# Reading substitutions in a minibinder against a ParE-like toxin

The starting design is a helical minibinder of 90 residues, set against a ParE-like toxin domain protein from Bacillota.

Target: MALTCSSTKKMQKILKQVEKKNKKLYSEFNDQLSEIMNDPLTGARLKGDLNDFRSHDFKFQQVSLRICYAYHEDDQHVTLVYFGTRENFYRDVKRYVN

Starting design: MEELLKELKEFVRAAKKSRKEAAKMLDSVDDKVEEMVESIPDEGEGKKSVKSYFIQILVALHRLANNPRNYERVVREIEELIELIEEKLQ

Predicted structure:
């Protein structure tokens, strides 16, 4: 099975805003997504009860950014759940809705 | 929350009987799980666990939508996550 990717509805809304407001960041996101798709095990596992979630961190113009995803090897599928700053999750959510 | 858990159990029941019927329910169930995830604050440790279980259900729904290798296993994972949420709420 070839590796496939989907995004939650929250992630889709985040990406639409990034594409509209910051095309350079959107291009960088797609480059970083390609790295995840080349090796979905590269992201660090999140802690807690749910160890299947992973974080892929990178910097863009001095801002630290995170792509949170789940990888299920049996399905060969990556599900993208969040993109934003580590420290500003609440602010990113407000910006998305506003 | 109890209403969503009832709907998820109905989805699981449908998914065990018919992939076609489950597919018809999937977008609506996905919307409701997404709304639940948005409503749960990140702050509480116990609430984070429930939120994380709902996020895992959301991820499993996306797996079902993308032709998983073992459809029945993904359905059982959703069922198990529902049970975990119910245990946390006790």
């Amino acid at each position: 099975m070839a590796l496939t990717c989907s995004s939650t509805k929250k992630m889709q809304k985040i990406l639409k805003q990034v594409e509209k407001k910051n095309k350079k960041l959107y291009s960088e996101f797609n480059d970083q997504l390609s790295e995840i798709m080349n090796d979905p095990l590269t992201g660090a596992r999140l802690k807690g009860d749910l160890n299947d979630f992973r974080s892929h961190d990178f910097k863009f113009q001095q801002v630290s950014l995170r792509i949170c995803y789940a990888y299920h090897e049996d399905d060969q599928h990556v599900t993208l759940v969040y993109f934003g700053t580590r420290e500003n999750f609440y602010r990113d959510v407000k910006r998305y809705v506003n | 929350m109890e209403e969503l858990l009832k709907e998820l159990k109905e989805f699981v029941r449908a998914a065990k009987k018919s992939r076609k019927e489950a597919a018809k329910m999937l977008d609506s169930v996905d919307d409701k799980v997404e709304e639940m995830v948005e409503s749960i604050p990140d702050e509480g440790e116990g609430k984070k666990s429930v939120k994380s279980y709902f996020i895992q259900i959301l991820v499993a729904l996306h797996r079902l939508a993308n032709n998983p290798r073992n459809y029945e296993r993904v359905v059982r994972e959703i069922e198990e996550l529902i049970e975990l949420i119910e245990e946390k709420l006790q």

On binder helix 2, D27, D30 and D31 form salt bridges with target K9. Helix 3 lies across target L50, F53 and the strands carrying A70 and T79, and the following loop reaches target H77. All structures and outcomes here are computer predictions, not measurements.

## Round 1: R63->E

What does reversing a charge on binder helix 3 do?

Result: The predicted effect is strongly negative. Arginine hydrogen-bonds to target H72 and forms a salt bridge with target D75. Glutamate probably repels D75, and no reliable pose emerges.

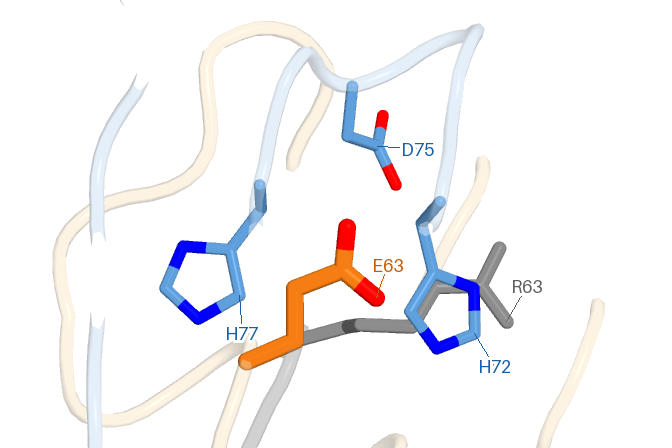
R63->E near target H72, D75 and H77, with the old side chain gray, the new one orange and target residues blue. The close-ups each come from a single predicted structure, whose polar contacts are dashed; the text counts only contacts that most of the models share.

## Round 2: H62->F

How does phenylalanine fare one position earlier?

Result: It scores far below the running best. Histidine rests against target T8 and T79, whereas the variant cannot be placed with confidence. A larger, nonpolar ring may fit poorly among these hydroxyl-bearing residues.

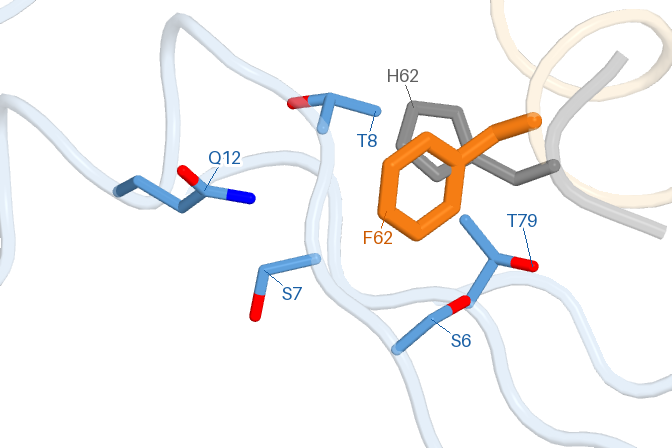
H62->F near target S6, T8 and T79.

## Round 3: E34->K

What follows from a charge reversal on binder helix 2?

Result: Predicted affinity is lower. Glutamate hydrogen-bonds to the backbone of target K10; lysine instead brings positive charge close to target K9. Repulsion plausibly explains why the binder shifts and loses its salt bridges to K9.

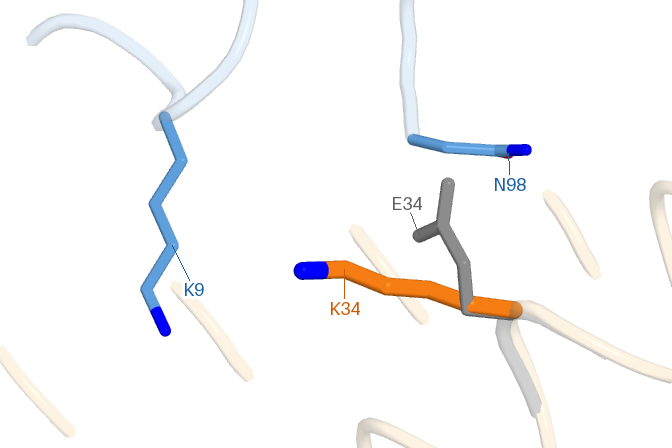
E34->K near target K9 and N98, with the old binder laid onto the new pose.

## Round 4: N66->A

What if this binder loop residue is shortened?

Result: The prediction is essentially unchanged, and the running best stays. Alanine touches target H77 just as asparagine does, so the amide seems dispensable.

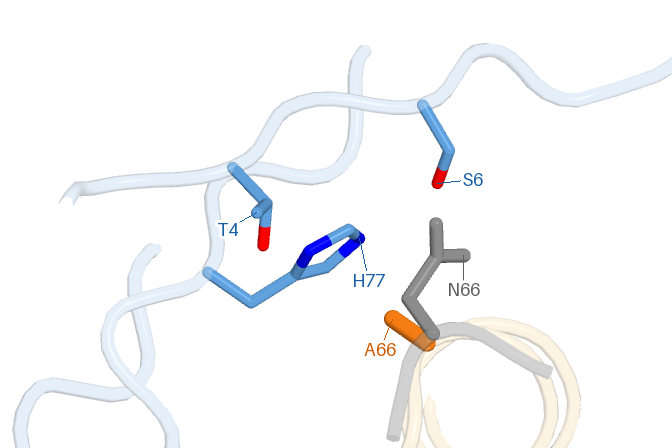
N66->A near target S6 and H77.

## Round 5: E34->L, L58->A, K88->L

How do substitutions on binder helices 2, 3 and 4 combine?

Result: The design comes out far behind in the prediction. No dependable pose is found. Originally E34 engages target K10, L58 leans on target T8, and K88 has no steady partner. The loss cannot be assigned to any one substitution.

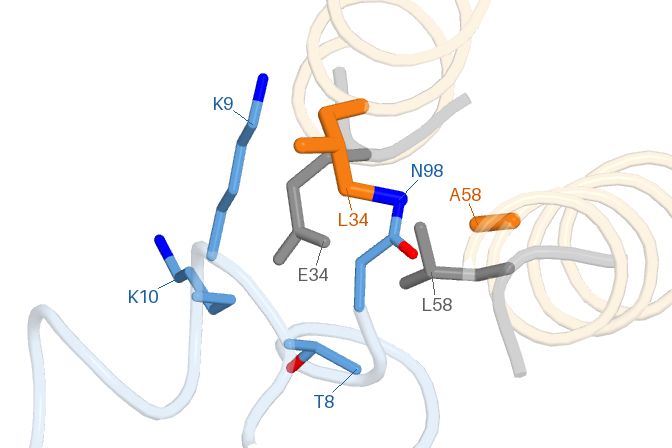
E34->L and L58->A near target T8, K9 and K10.

## Round 6: H62->D

How does a short acid do at this helix 3 position?

Result: The variant is predicted to bind more weakly. Aspartate hydrogen-bonds to target S6 and T79 but lacks histidine's contact with target T8, and binder V59 leaves target A70. The new bonds apparently cannot repay the lost packing.

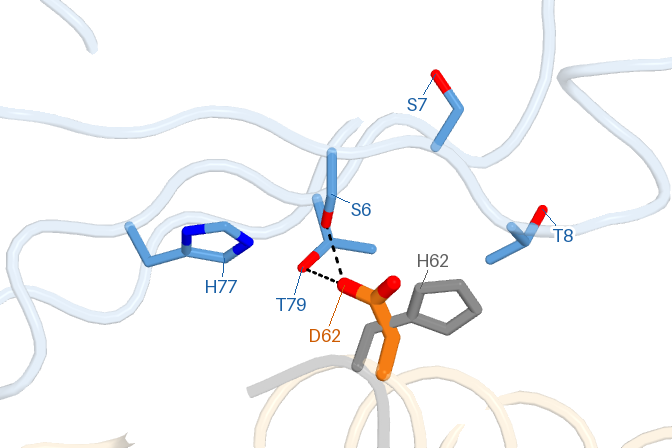
H62->D near target S6, T8 and T79.

## Round 7: K47->S

What comes of trading lysine for serine on binder helix 3?

Result: The predicted effect is positive, and this becomes the running best. Neither residue touches the target steadily, so the contacts leave the gain unexplained.

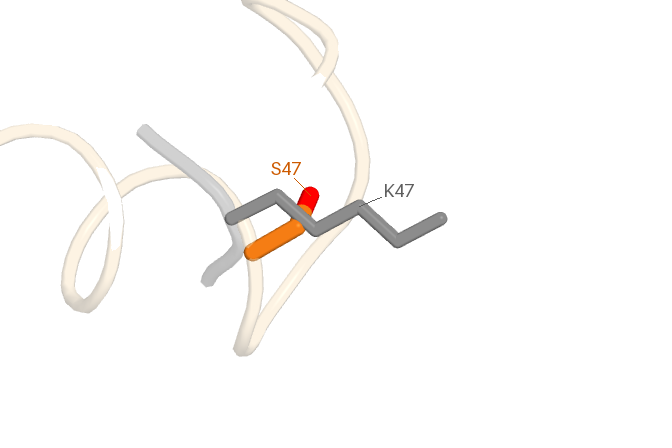
K47->S, with no target residue close enough to be drawn.

## Round 8: N66->Q

What if the binder's loop amide is lengthened?

Result: It scores below the running best. Both amides touch target H77. Binder R69 loses its backbone hydrogen bond to target D75, but that also happens with the harmless N66->A, so the cause is unclear.

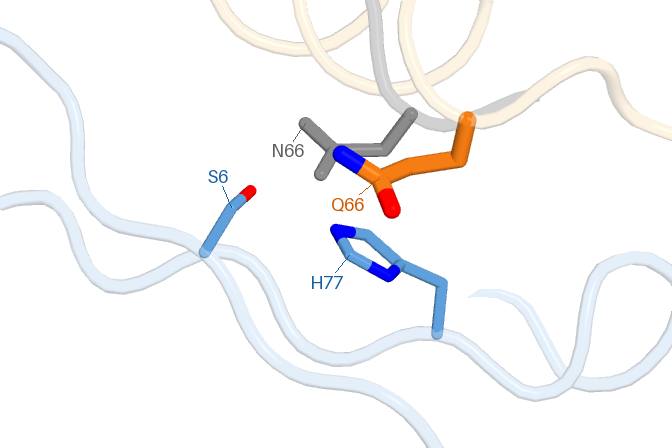
N66->Q near target S6 and H77.

## Round 9: V74->K

What does adding a positive charge to binder helix 4 do?

Result: Predicted affinity is lower. Valine only grazes target D75, while lysine forms a salt bridge with it. However, binder S49 and Q56 lose contact with target D49 and F53, suggesting that the bridge comes at the expense of helix 3's seating.

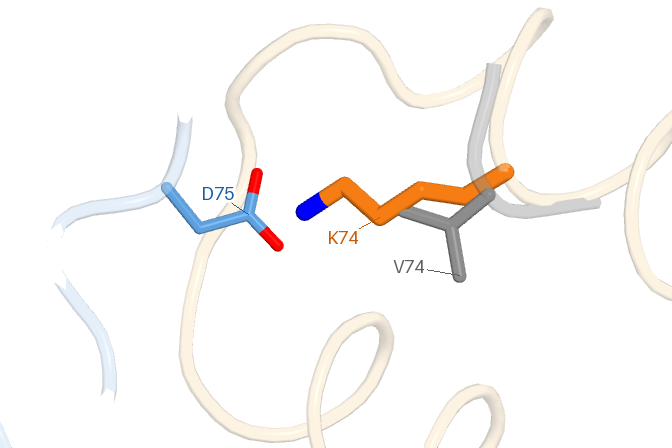
V74->K near target D75.

## Round 10: H62->S

How does serine fare in place of this helix 3 histidine?

Result: It comes out behind in the prediction. Serine hydrogen-bonds to target S6 and the S7 backbone but gives up the packing on target T8 and T79. The binder moves, loosening helix 2's hold on target K9. Like aspartate, serine may be too short.

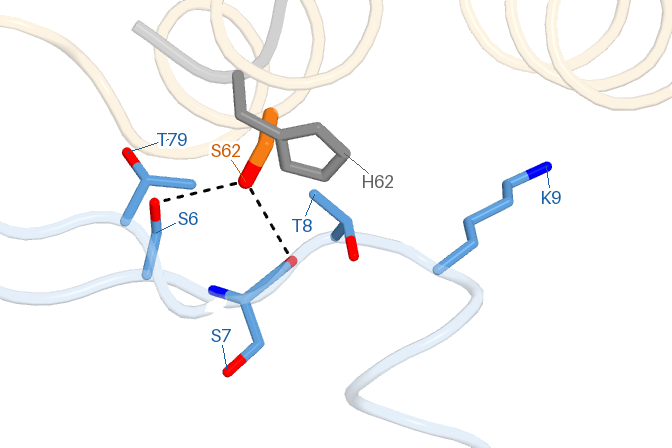
H62->S near target S6, S7, T8 and T79.

## Round 11: K51->F

What happens with an aromatic ring early in binder helix 3?

Result: The design is predicted to bind more tightly and becomes the running best, with S47 retained. Lysine has no steady contact, whereas phenylalanine lies against target D92 and V93, and binder V37 now meets target Y90. Covering nonpolar surface on this target helix probably supplies the gain.

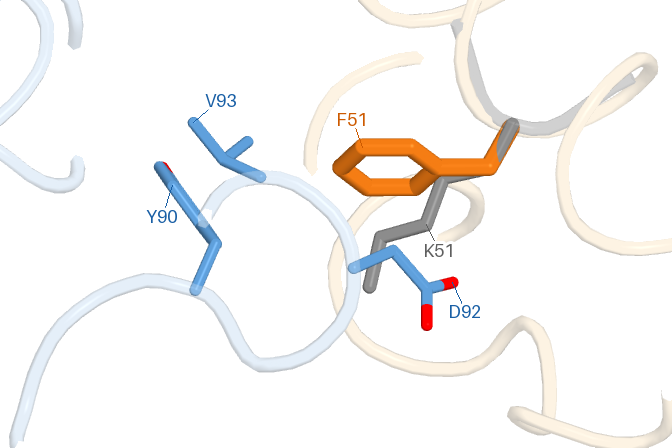
K51->F near target Y90, D92 and V93.

## Round 12: V37->I

What does one more carbon do on binder helix 2?

Result: Predicted affinity is about level, so valine stays. Valine rests on target Y90 while isoleucine merely brushes it; the added bulk buys no further packing there.

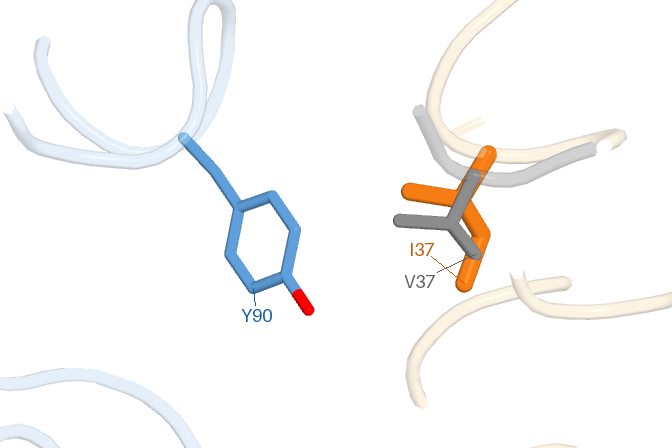
V37->I near target Y90.

## Round 13: E38->A, I55->L, H62->Q

How do one substitution on binder helix 2 and two on helix 3 fare together?

Result: The combination scores above the running best and replaces it. The pose shifts. Where E38 skims target K10 and Y90, alanine nestles against target K94 and V97. Leucine keeps isoleucine's contact with target F53 and exchanges Y90 for F89. Glutamine keeps histidine's packing on target T8 and T79 and adds S7.

Binder I40 and D42 also gain a backbone hydrogen bond and a salt bridge, respectively, to target K94. A closer fit to that helix may help, but no substitution can be credited alone.

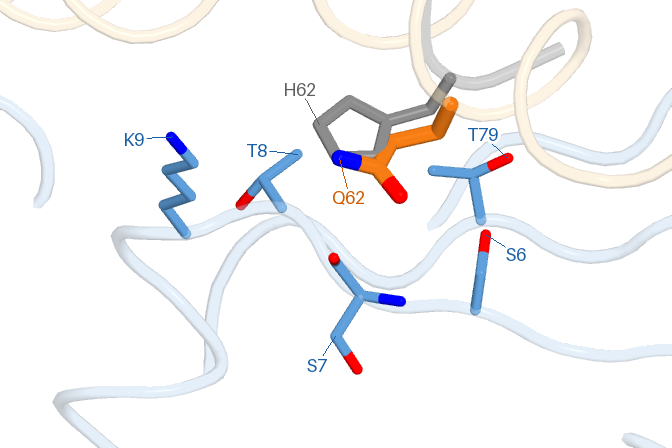
H62->Q near target S7, T8 and T79.

## Round 14: K48->H

What if histidine replaces this lysine on binder helix 3?

Result: The predicted effect is negative. Lysine lies along target D49 and Y90; histidine makes only a backbone hydrogen bond to D49. Binder F51 also loses target Y90 and K94, so the long lysine may help seat this region.

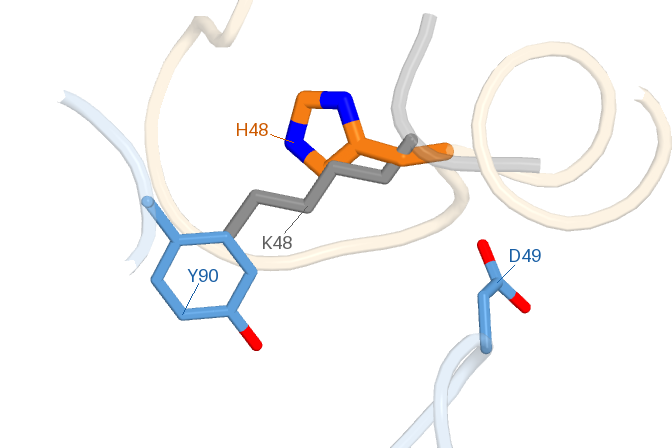
K48->H near target D49 and Y90.

## Round 15: R63->S

How does a small, neutral residue do at this helix 3 position?

Result: Predicted affinity is far lower. Serine hardly reaches target D75 and loses arginine's hold on target H72. Binder R73 picks up a salt bridge to D75 without rescuing the design. Since glutamate also fares badly, arginine's reach and charge both seem important.

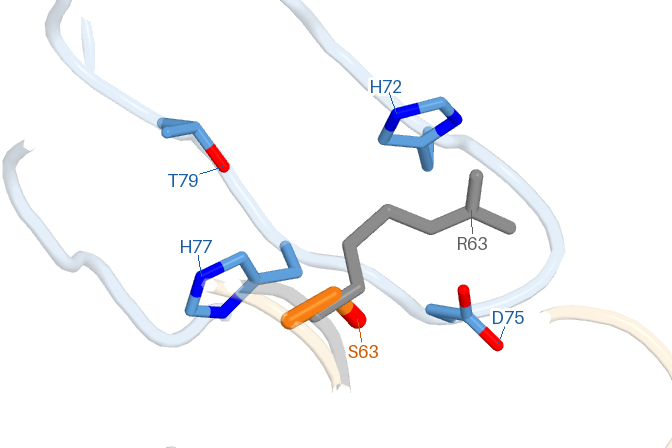
R63->S near target H72 and D75.

## Round 16: D30->Q, D42->W, L55->W

What follows from an amide on binder helix 2 and tryptophans in the next loop and helix 3?

Result: The design is predicted to bind much more weakly. Q30 still touches target K9 but forms no salt bridge. W42 trades the bridge to target K94 for packing on Y96 and V97. W55 keeps target F53 but swaps F89 for L50 and V81, and the pose shifts. Lost charge pairs, added bulk or both could be responsible.

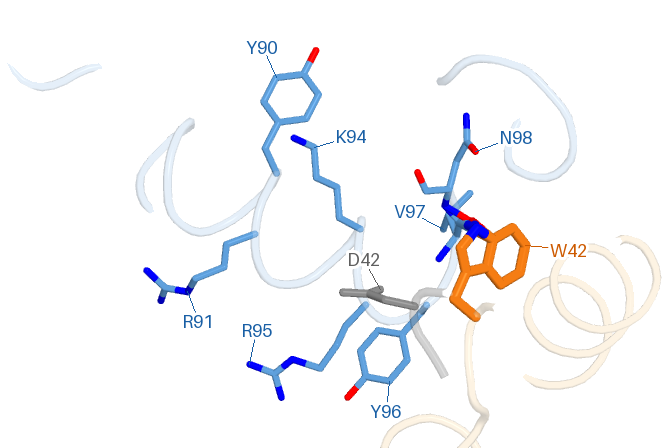
D42->W near target K94, Y96 and V97.

## Round 17: V37->L

How does leucine compare with valine on binder helix 2?

Result: The prediction hardly moves, and the running best stands. Valine grazes target V93 and K94, and leucine only K94. As with isoleucine, this position appears peripheral.

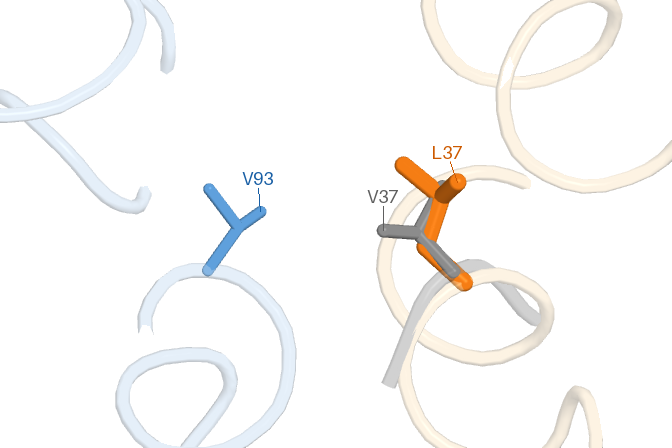
V37->L near target V93.

## The overall best

The design from round 13 carries E38->A, K47->S, K51->F, I55->L and H62->Q. It comes out far ahead of the start in the prediction, with a confidently modelled interface.

Final design: MEELLKELKEFVRAAKKSRKEAAKMLDSVDDKVEEMVASIPDEGEGSKSVFSYFLQILVALQRLANNPRNYERVVREIEELIELIEEKLQ

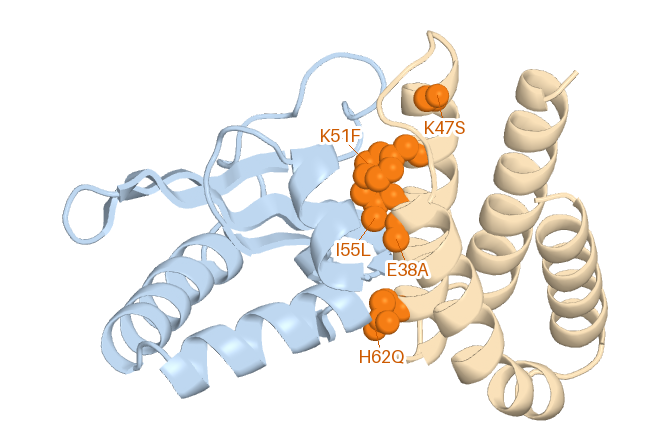
The final complex, with the target pale blue, the binder pale orange and side chains that differ from the start as orange spheres.

## What this target wants

The predictions favor charged anchors around a nonpolar center. Binder D27, D30, D31 and E34 surround target K9, and D42 pairs with target K94. Binder R63, reaching target H72 and D75, has especially strong support.

In the center, they favor an aromatic residue at binder position 51, which finally contacts target L50, Y90, V93 and K94, with lysine at 48 beside it. Medium aliphatic side chains at binder 55 and 59 cover target F53. Position 62 appears to need a polar residue long enough to pack on target T8 and T79, such as histidine or glutamine. A38, L55 and Q62 are supported only as a set, and serine at 47 helps for no evident reason.

The predictions disfavor lysine at binder 34 or 74, glutamate or serine at 63, phenylalanine or short polar residues at 62, and glutamine at 66. Larger aliphatic residues at 37 bring no gain, and a new hydrogen bond or salt bridge is a poor trade when existing packing is lost.